Designing a nanobody against a Streptomyces acyl carrier protein

Target, acyl carrier protein from Streptomyces: MATTASHLIEILSHKFDLGDHITPTTPFTDLDLDSLVLVELAVILSRTYGVPVDESELAEAGTVDEVVALLATKRTAAA

Starting nanobody, numbered sequentially along the chain: EVQLVESGGGLVQAGGSLRLSCVASGIDVSTNVLAWYRQPPGNERDWVATILTSGPLYADSVKGRFTVSRDNAKNTLYLQMNSLEPEDTATYYCWDPTNRIWGQGTLVTVSS

In silico complex, binder last:
Amino acid sequence: MATTASHLIEILSHKFDLGDHITPTTPFTDLDLDSLVLVELAVILSRTYGVPVDESELAEAGTVDEVVALLATKRTAAA
Amino acid sequence: EVQLVESGGGLVQAGGSLRLSCVASGIDVSTNVLAWYRQPPGNERDWVATILTSGPLYADSVKGRFTVSRDNAKNTLYLQMNSLEPEDTATYYCWDPTNRIWGQGTLVTVSS
């Protein structure tokens, strides 16, 4: 959970250059994410974690913590 | 001791509706992220829906037909299934990803 959150923050801050003050609870609306960033993030997360995730799900989740929770609900195979 | 107990499954004709229940103990449904899965006969478990703190999310195959909700007084998660189709036939499971606990499942059979 914490490792996944740190990975998402790294992607947002480094790959998308969205700043160094992103926390797991920072609302995505505070980051001014455009829809192309969310689509690209969905592709990255789908490939990295092996589960289907799309832009609308990321927007609805709205924070790193909620995205991590969503991924956890979709990632049962490693049990 | 986290336990999840599903109920409400049964036989229904296509176009019909059912409401499934997942009664939880050992956790508080109001504050925990939970999910519904289903396993069609002879297939793997498929994600159906997740209820996050921010709201519910649904698989594309069930959007507009299924609704997830919580009843905090009864510590219960619901799955309202409308406009059921034969491909919705499956055993439905409640999933707690934090504790990695499944319920035992409830069978839904949708006949044509």
């Amino acid at each position: 959970m914490a490792t996944t959150a740190s990975h998402l923050i790294e992607i947002l801050s480094h790959k998308f250059d969205l700043g160094d003050h992103i926390t797991p609870t920072t609302p995505f609306t505070d980051l001014d994410l455009d829809s192309l960033v969310l689509v690209e993030l969905a592709v990255i997360l789908s490939r990295t974690y092996g589960v289907p995730v799309d832009e609308s799900e990321l927007a609805e989740a709205g924070t790193v913590d909620e995205v991590v929770a969503l991924l956890a609900t979709k990632r049962t195979a490693a049990a | 001791e986290v336990q999840l107990v599903e109920s409400g499954g049964g036989l229904v004709q296509a176009g019909g509706s059912l409401r499934l229940s997942c009664v939880a103990s050992g956790i508080d449904v109001s504050t925990n992220v939970l999910a519904w899965y289903r396993q069609p006969p002879g297939n793997e478990r498929d994600w159906v829906a997740t209820i996050l703190t921010s709201g519910p999310l649904y698989a594309d195959s069930v959007k507009g037909r299924f609704t997830v909700s919580r009843d905090n007084a009864k510590n219960t998660l619901y799955l309202q299934m409308n406009s059921l189709e034969p491909e919705d036939t499956a055993t439905y499971y409640c999933w707690d990803p934090t504790n990695r606990i499944w319920g035992q499942g409830t069978l839904v059979t949708v006949s044509s």

All structures and changes in binding described here come from computation, not measurement.

Problem: How does S54G+P56A, in the binder's CDR2, compare with the starting design?

Solution: Predicted binding is reduced, so the starting design remains the parent, the design on which mutants are built. Binder Ser54 hydrogen bonds to target Glu66 and the backbone of Glu60, while binder Pro56 only grazes Glu60. The mutant cannot be placed reliably on the target. Losing both a hydroxyl and a rigid proline may loosen the loop.

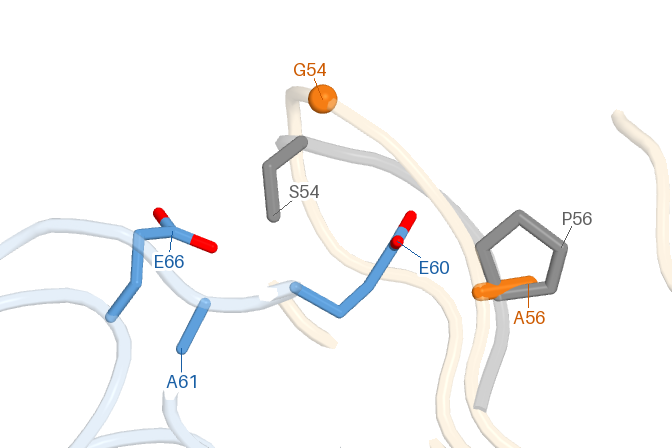
S54G+P56A, with old side chains in gray, new ones in orange, and target Glu60, Ala61 and Glu66 in blue. Only one of the repeated predictions is pictured each time, with dashes for its possible hydrogen bonds; some don't hold up in repeat predictions, and the text doesn't count them.

Problem: What does V33T+L57V do?

Solution: This mutant is predicted to bind far more tightly and becomes the parent. In CDR1, Thr33 rests against target Ala69 as valine did. The shorter Val57 keeps leucine's contacts with target Glu57 and Leu70 but leaves Glu60. Binder Trp47 now reaches target Glu57, and binder Trp95 hydrogen bonds to the target's Thr73 backbone, while Ser54 loses its bond to Glu60. The binder may settle into a better fit, though neither substitution can be credited alone.

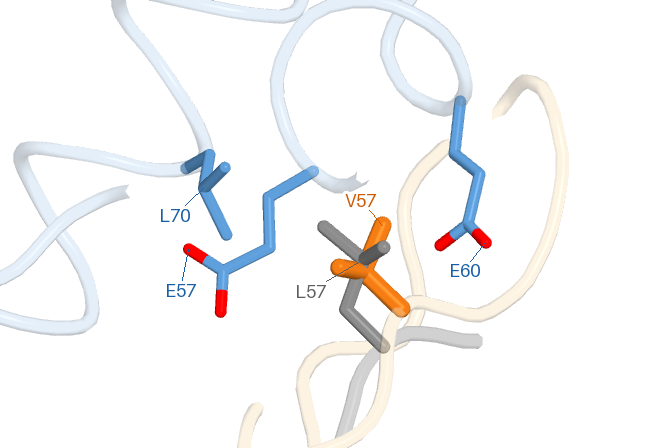
L57V beside target Glu57, Glu60 and Leu70.

Problem: How does T33R+G55Q+P56A+N99T fare?

Solution: Predicted binding is improved, and all four substitutions carry forward. Arg33 keeps the contact with target Ala69 and adds a salt bridge to Glu66. Where glycine had no lasting contact, Gln55 hydrogen bonds to the target backbone at Glu60 and Ala61. Neither Ala56 nor Thr99 engages the target. Binder Thr53 gains a hydrogen bond to Glu66, while Ser54 loses contacts there and binder Leu52 leaves target Leu70. Supplying a positive charge and hydrogen bond donors to this acidic patch plausibly accounts for the gain.

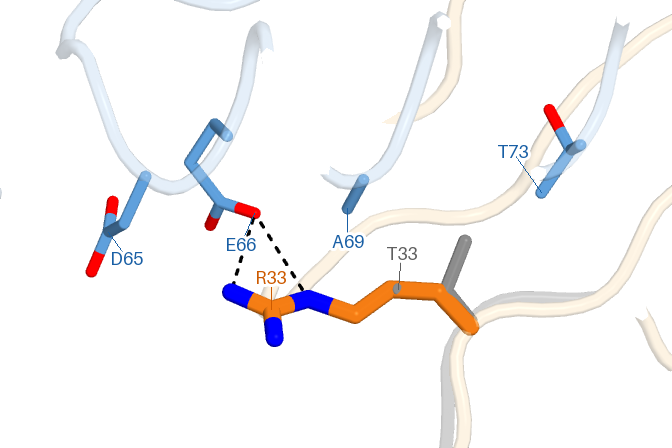
T33R with target Asp65, Glu66, Ala69 and Thr73.

Problem: What follows from A35Y+T50Q+T53L+R100D?

Solution: The modelled interaction gets much weaker, and the parent stays. In the parent, Ala35 and Thr50 sit against target Thr73, with Thr50 hydrogen bonding to it. Binder Thr53 bonds to Glu66, and Arg100 merely brushes target Thr76 and Ala78. No dependable complex emerges for the mutant. Larger side chains may crowd Thr73, and leucine lacks the hydroxyl of Thr53.

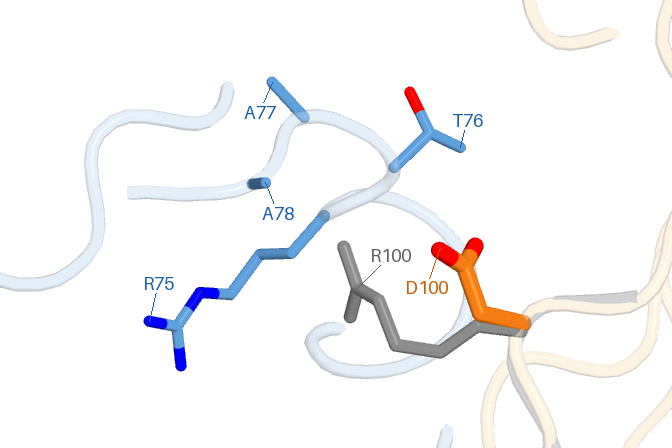
R100D, overlaid on the parent's pose, near target Arg75, Thr76, Ala77 and Ala78.

Problem: What is the effect of Q55G+R100E?

Solution: The mutant underperforms in silico and is set aside. Gly55 gives up glutamine's bonds to the target backbone at Glu60 and Ala61, although binder Ser54 takes them over and Leu52 regains target Leu70. Glu100 loses arginine's marginal contact. Binder Trp47 also leaves target Glu57, and a salt bridge between binder Lys63 and target Glu60 disappears. These losses may outweigh the replacement bonds.

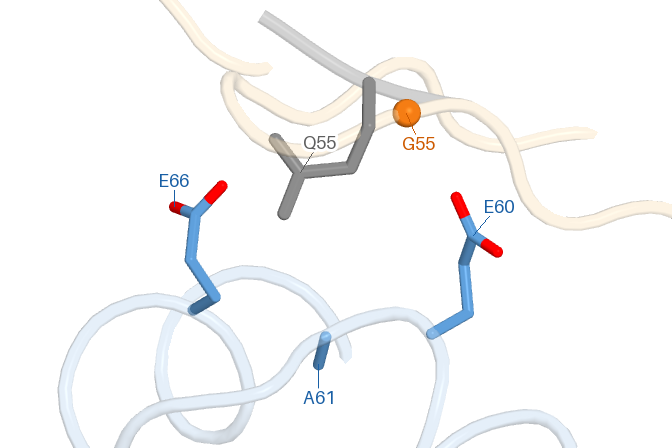
Q55G next to target Glu60, Ala61 and Glu66.

Problem: How does L52R+P97A compare with the parent?

Solution: Predicted binding is greatly reduced. The parent's Leu52 lies against target Ala61, Glu66 and Ala69, and its Pro97, in CDR3, against Ala72 and Thr73. The mutant's placement is uncertain. Despite the nearby glutamate, arginine may suit a spot flanked by alanines poorly, and Ala97 offers less nonpolar surface.

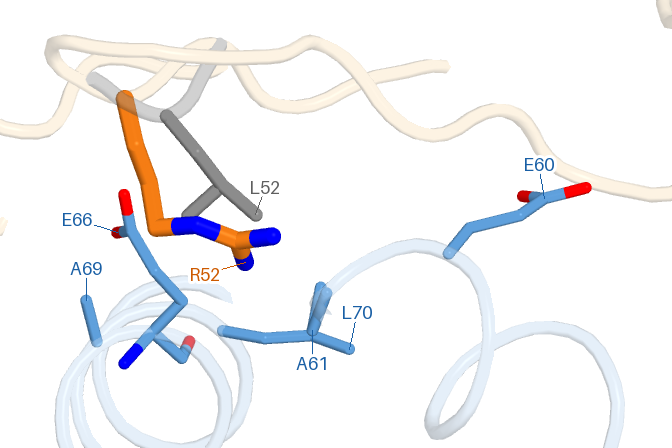
L52R, overlaid on the parent's pose, among target Glu60, Ala61, Glu66, Ala69 and Leu70.

Problem: What happens with L52I+P97I at the same positions?

Solution: The pair is computed to be highly unfavorable. Both side chains remain nonpolar, but no trustworthy structure shows whether their contacts survive. Isoleucine branches closer to the backbone than leucine and lacks proline's ring, so shape may matter as well as hydrophobicity.

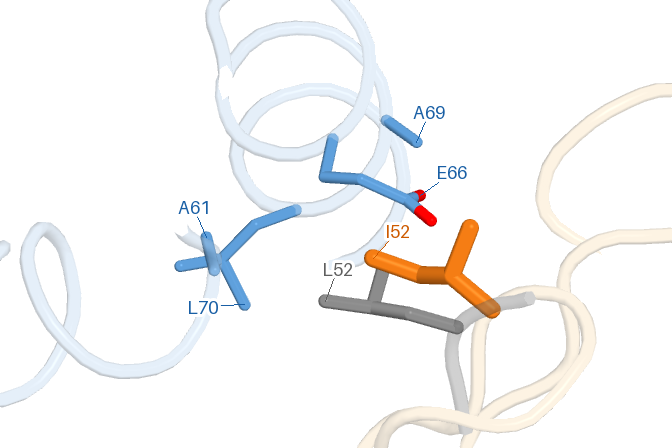
L52I, overlaid on the parent's pose, with target Ala61, Glu66, Ala69 and Leu70.

Problem: What does R33L+P97V do?

Solution: This mutant is predicted to bind much more weakly, with no well-defined pose. Leucine cannot reproduce the salt bridge from Arg33 to target Glu66, a likely cost. Valine may also disturb the fit that Pro97 has against target Ala72 and Thr73.

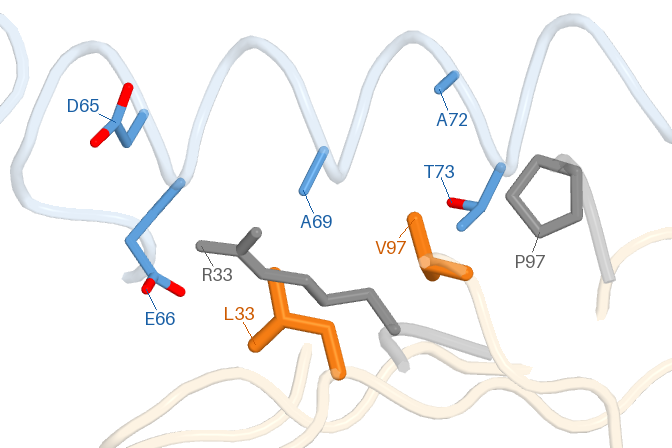
R33L+P97V with target Asp65, Glu66, Ala69, Ala72 and Thr73.

Problem: How does T50R+W95P fare?

Solution: It underperforms severely in silico. Binder Thr50 touches target Leu70 and hydrogen bonds to Thr73, while Trp95 covers target Thr73 and Thr76. The new contacts cannot be assigned, but arginine may be too long for its site, and proline removes a broad aromatic surface and may distort the backbone.

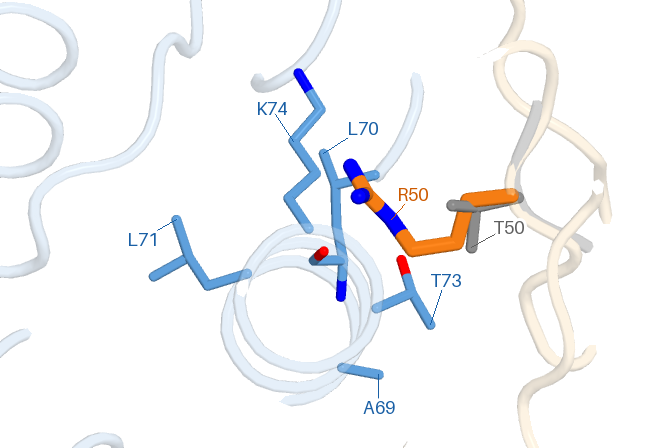
T50R, overlaid on the parent's pose, near target Ala69, Leu70, Thr73 and Lys74.

Problem: What comes of R33K+L34H+L52Q+R100N?

Solution: Predicted binding falls sharply, and the model finds no convincing complex. Lysine keeps the charge of Arg33 but may not meet target Glu66 in the same way, and glutamine puts a polar group where Leu52 touches target alanines. Binder Leu34 and Arg100 hardly reach the target, though histidine at 34 could disturb the nanobody's own fold.

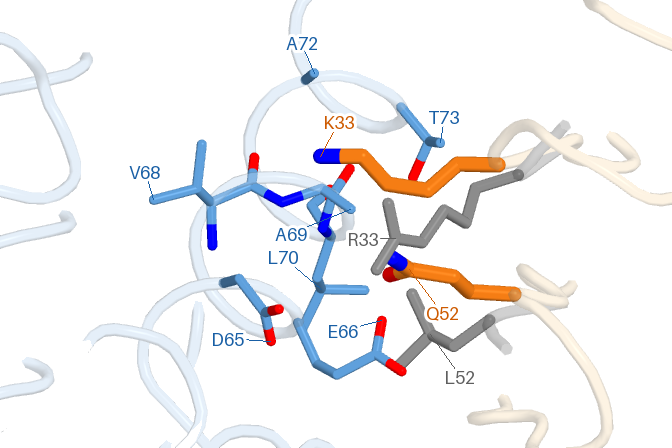
R33K+L52Q, overlaid on the parent's pose, with target residues including Asp65, Glu66, Ala69 and Leu70.

Problem: What is the effect of P97L+R100E?

Solution: The modelled interaction gets stronger, making this the new parent. Leu97 lies against target Ala69, whereas proline touched Ala72 and Thr73, and Glu100 has no persistent contact. Binder Leu52 leaves Ala69, and Trp47 leaves target Glu57. Leucine may cover the alanine's methyl group well. Since R100E also occurs in a mutant predicted to bind more weakly, P97L is the likelier contributor, but it is not tested alone.

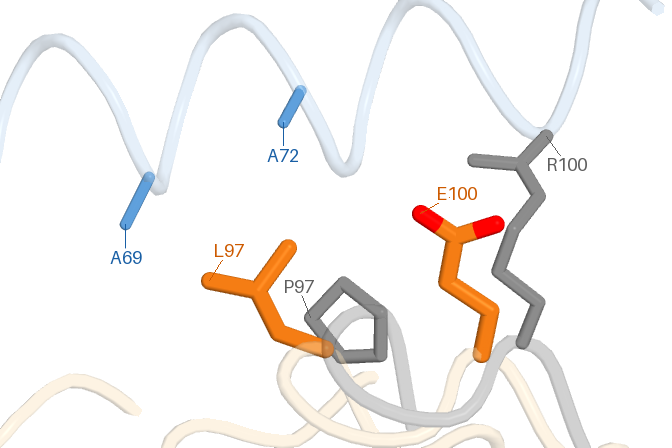
P97L+R100E near target Ala69 and Ala72, with the earlier binder overlaid on the mutant's pose.

Problem: How does R33V+V57L compare with this parent?

Solution: It is computed to be strongly unfavorable and is not kept. Both positions return to their starting residues, and the binding geometry becomes uncertain. Valine cannot form arginine's salt bridge with target Glu66, and leucine may fit less neatly than Val57 against target Glu57 and Leu70.

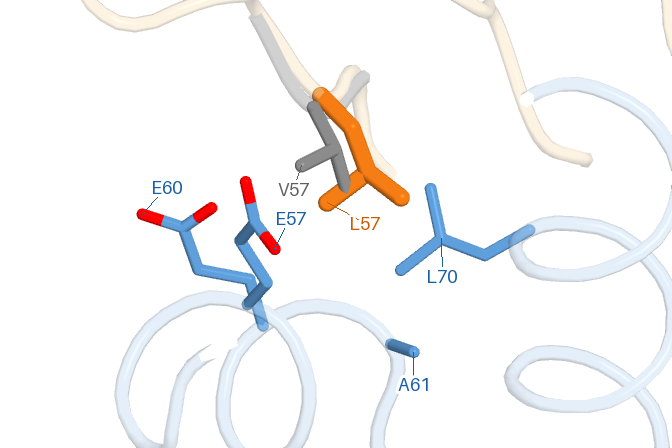
V57L, overlaid on the parent's pose, beside target Glu57, Glu60, Ala61 and Leu70.

Problem: What happens with V57Y+Y58H?

Solution: Much weaker binding is predicted, without a reliable pose. Binder Val57 nestles against target Glu57 and Leu70, where a tyrosine ring may be too large. Binder Tyr58 only skims Glu57, but its replacement could still affect how the loop is supported.

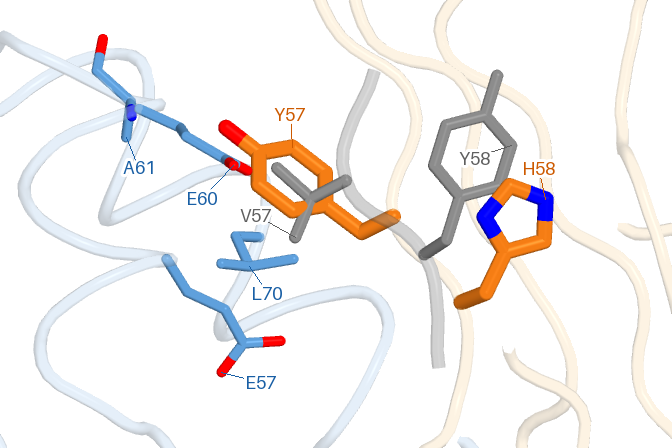
V57Y+Y58H with target Glu57, Glu60, Ala61 and Leu70.

Problem: What does T50E+T53I+V57G+L97F do?

Solution: The modelled interaction weakens greatly, and the new contacts are unresolved. The binder loses the threonine hydroxyls that bond to target Thr73 and Glu66, along with the valine that touches Glu57 and Leu70. It also brings a negative charge toward an acidic target and a bulkier residue toward Ala69. Any of these could contribute.

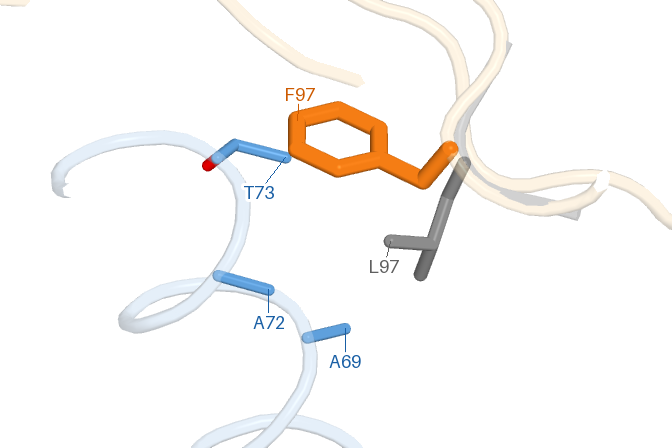
L97F, overlaid on the parent's pose, near target Ala69, Ala72 and Thr73.

Problem: How does T53S+S54P fare?

Solution: Predicted binding is reduced by a wide margin. Binder Thr53 holds target Glu66 through both backbone and side-chain hydrogen bonds, whereas Ser53 scarcely reaches it. Pro54 loses the faint contact that serine had with Glu66. Keeping a hydroxyl at 53 is not enough here, perhaps because proline reshapes the loop or because threonine's methyl group helps orient it.

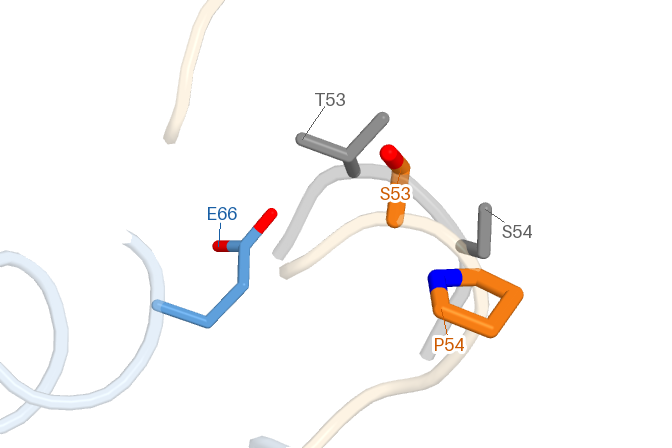
T53S+S54P beside target Glu66.

Problem: What follows from R33H+T53F?

Solution: The mutant is predicted to bind far more weakly. His33 still touches target Ala69, but meets Glu66 with a hydrogen bond in place of the salt bridge. Phe53 keeps the backbone bond and leans on Glu66 without threonine's side-chain bond. Binder Thr50 also leaves target Leu70. Packing around the carboxylate appears to be a poor exchange for charge pairing and a hydroxyl.

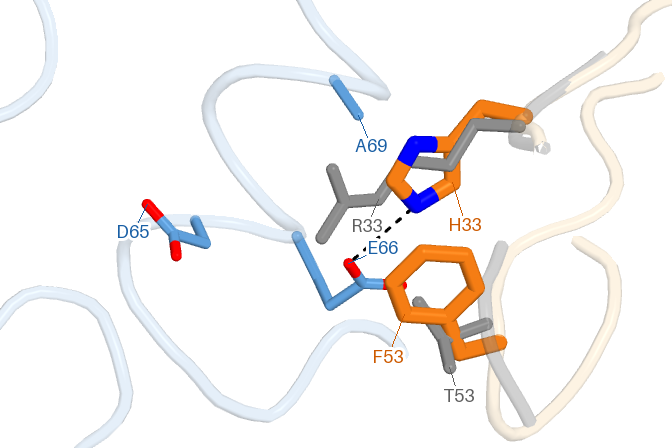
R33H+T53F with target Asp65, Glu66 and Ala69.

Problem: What is the effect of R33V+Q55G+V57L+L97P?

Solution: It heavily underperforms the parent in silico. These reversions remove the salt bridge to target Glu66 and the leucine on Ala69, and enlarge the residue facing Leu70. Gln55 only grazes target Glu60 in this parent, so its loss may matter less. The contacts do not explain why the mutant has no clear pose when the starting design, with the same four residues, has one.

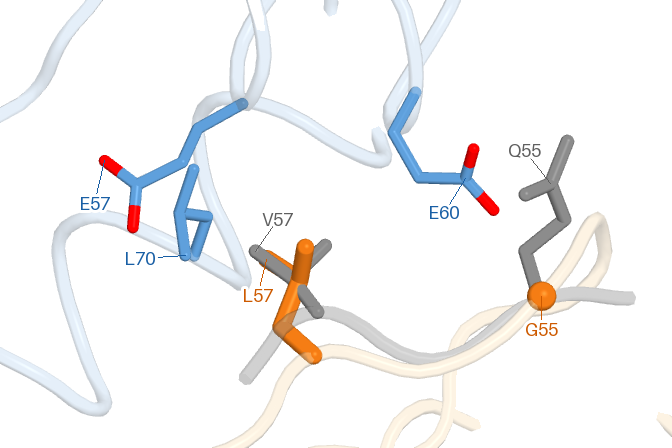
V57L+Q55G near target Glu57, Glu60 and Leu70.

Problem: What happens with R33H+T53Q?

Solution: The combination is computed to be very unfavorable. His33 again touches target Ala69 and hydrogen bonds to Glu66 without a salt bridge. Gln53, although polar, behaves like phenylalanine, resting on Glu66 and keeping only the backbone bond. Both mutants contain R33H, so its cost cannot be separated from that of losing Thr53.

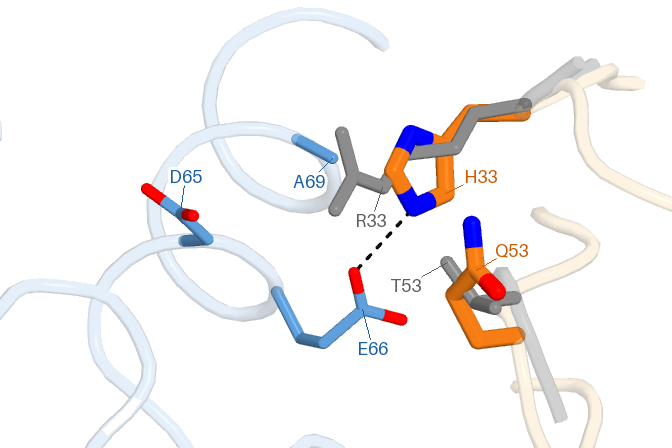
R33H+T53Q with target Asp65, Glu66 and Ala69.

Problem: How does T50G+W95K compare with the parent?

Solution: Predicted binding drops steeply, and the binder cannot be positioned with confidence. Glycine removes the side chain that touches target Leu70 and bonds to Thr73. A flexible, charged lysine is probably a poor replacement for the tryptophan ring over target Thr73 and Thr76.

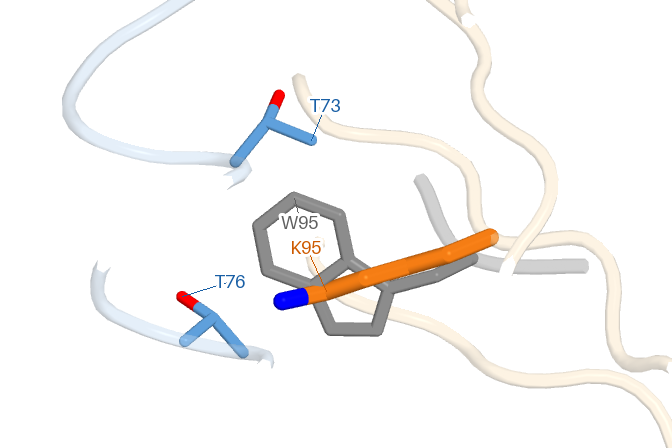
W95K beside target Thr73 and Thr76.

The best design overall is the parent established by P97L+R100E. It differs from the start by V33R+G55Q+P56A+L57V+P97L+N99T+R100E and is predicted to bind far more tightly, with a confidently modelled interface.

Final sequence: EVQLVESGGGLVQAGGSLRLSCVASGIDVSTNRLAWYRQPPGNERDWVATILTSQAVYADSVKGRFTVSRDNAKNTLYLQMNSLEPEDTATYYCWDLTTEIWGQGTLVTVSS

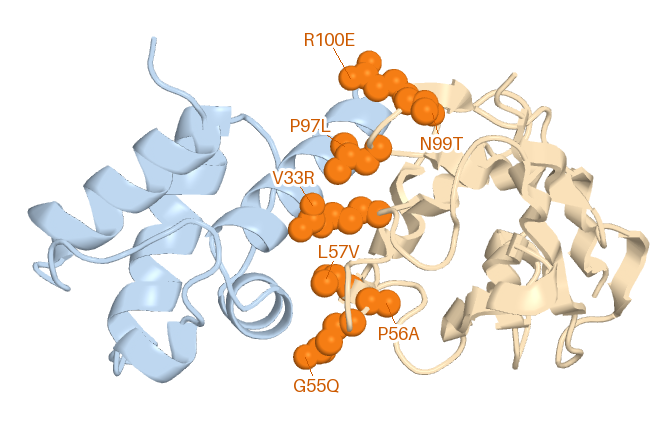
The whole final complex, with the target in pale blue, the binder in pale orange and side chains that differ from the start as orange spheres.

The predictions favor a binder that gives target Glu66 both a positive charge and hydrogen bonds, through Arg33 and Thr53. Around this polar anchor they favor aliphatic side chains of suitable size: Leu52 against target Ala61 and Glu66, a compact Val57 against target Glu57 and Leu70, and Leu97 against target Ala69. Target Thr73 is met by the binder's small Ala35 and the hydroxyl of Thr50. The binder's aromatic Tyr37, Trp47, Trp95 and Trp102 cover target Thr73, Lys74, Thr76 and Ala77, although only Trp95 among them is varied.

The predictions disfavor giving up the Glu66 salt bridge and hydrogen bonds, placing bulky or charged residues at binder position 50, enlarging Val57, putting proline at 54, and replacing Leu52 or Trp95. Because every mutant combines substitutions, these preferences at single positions remain inferences.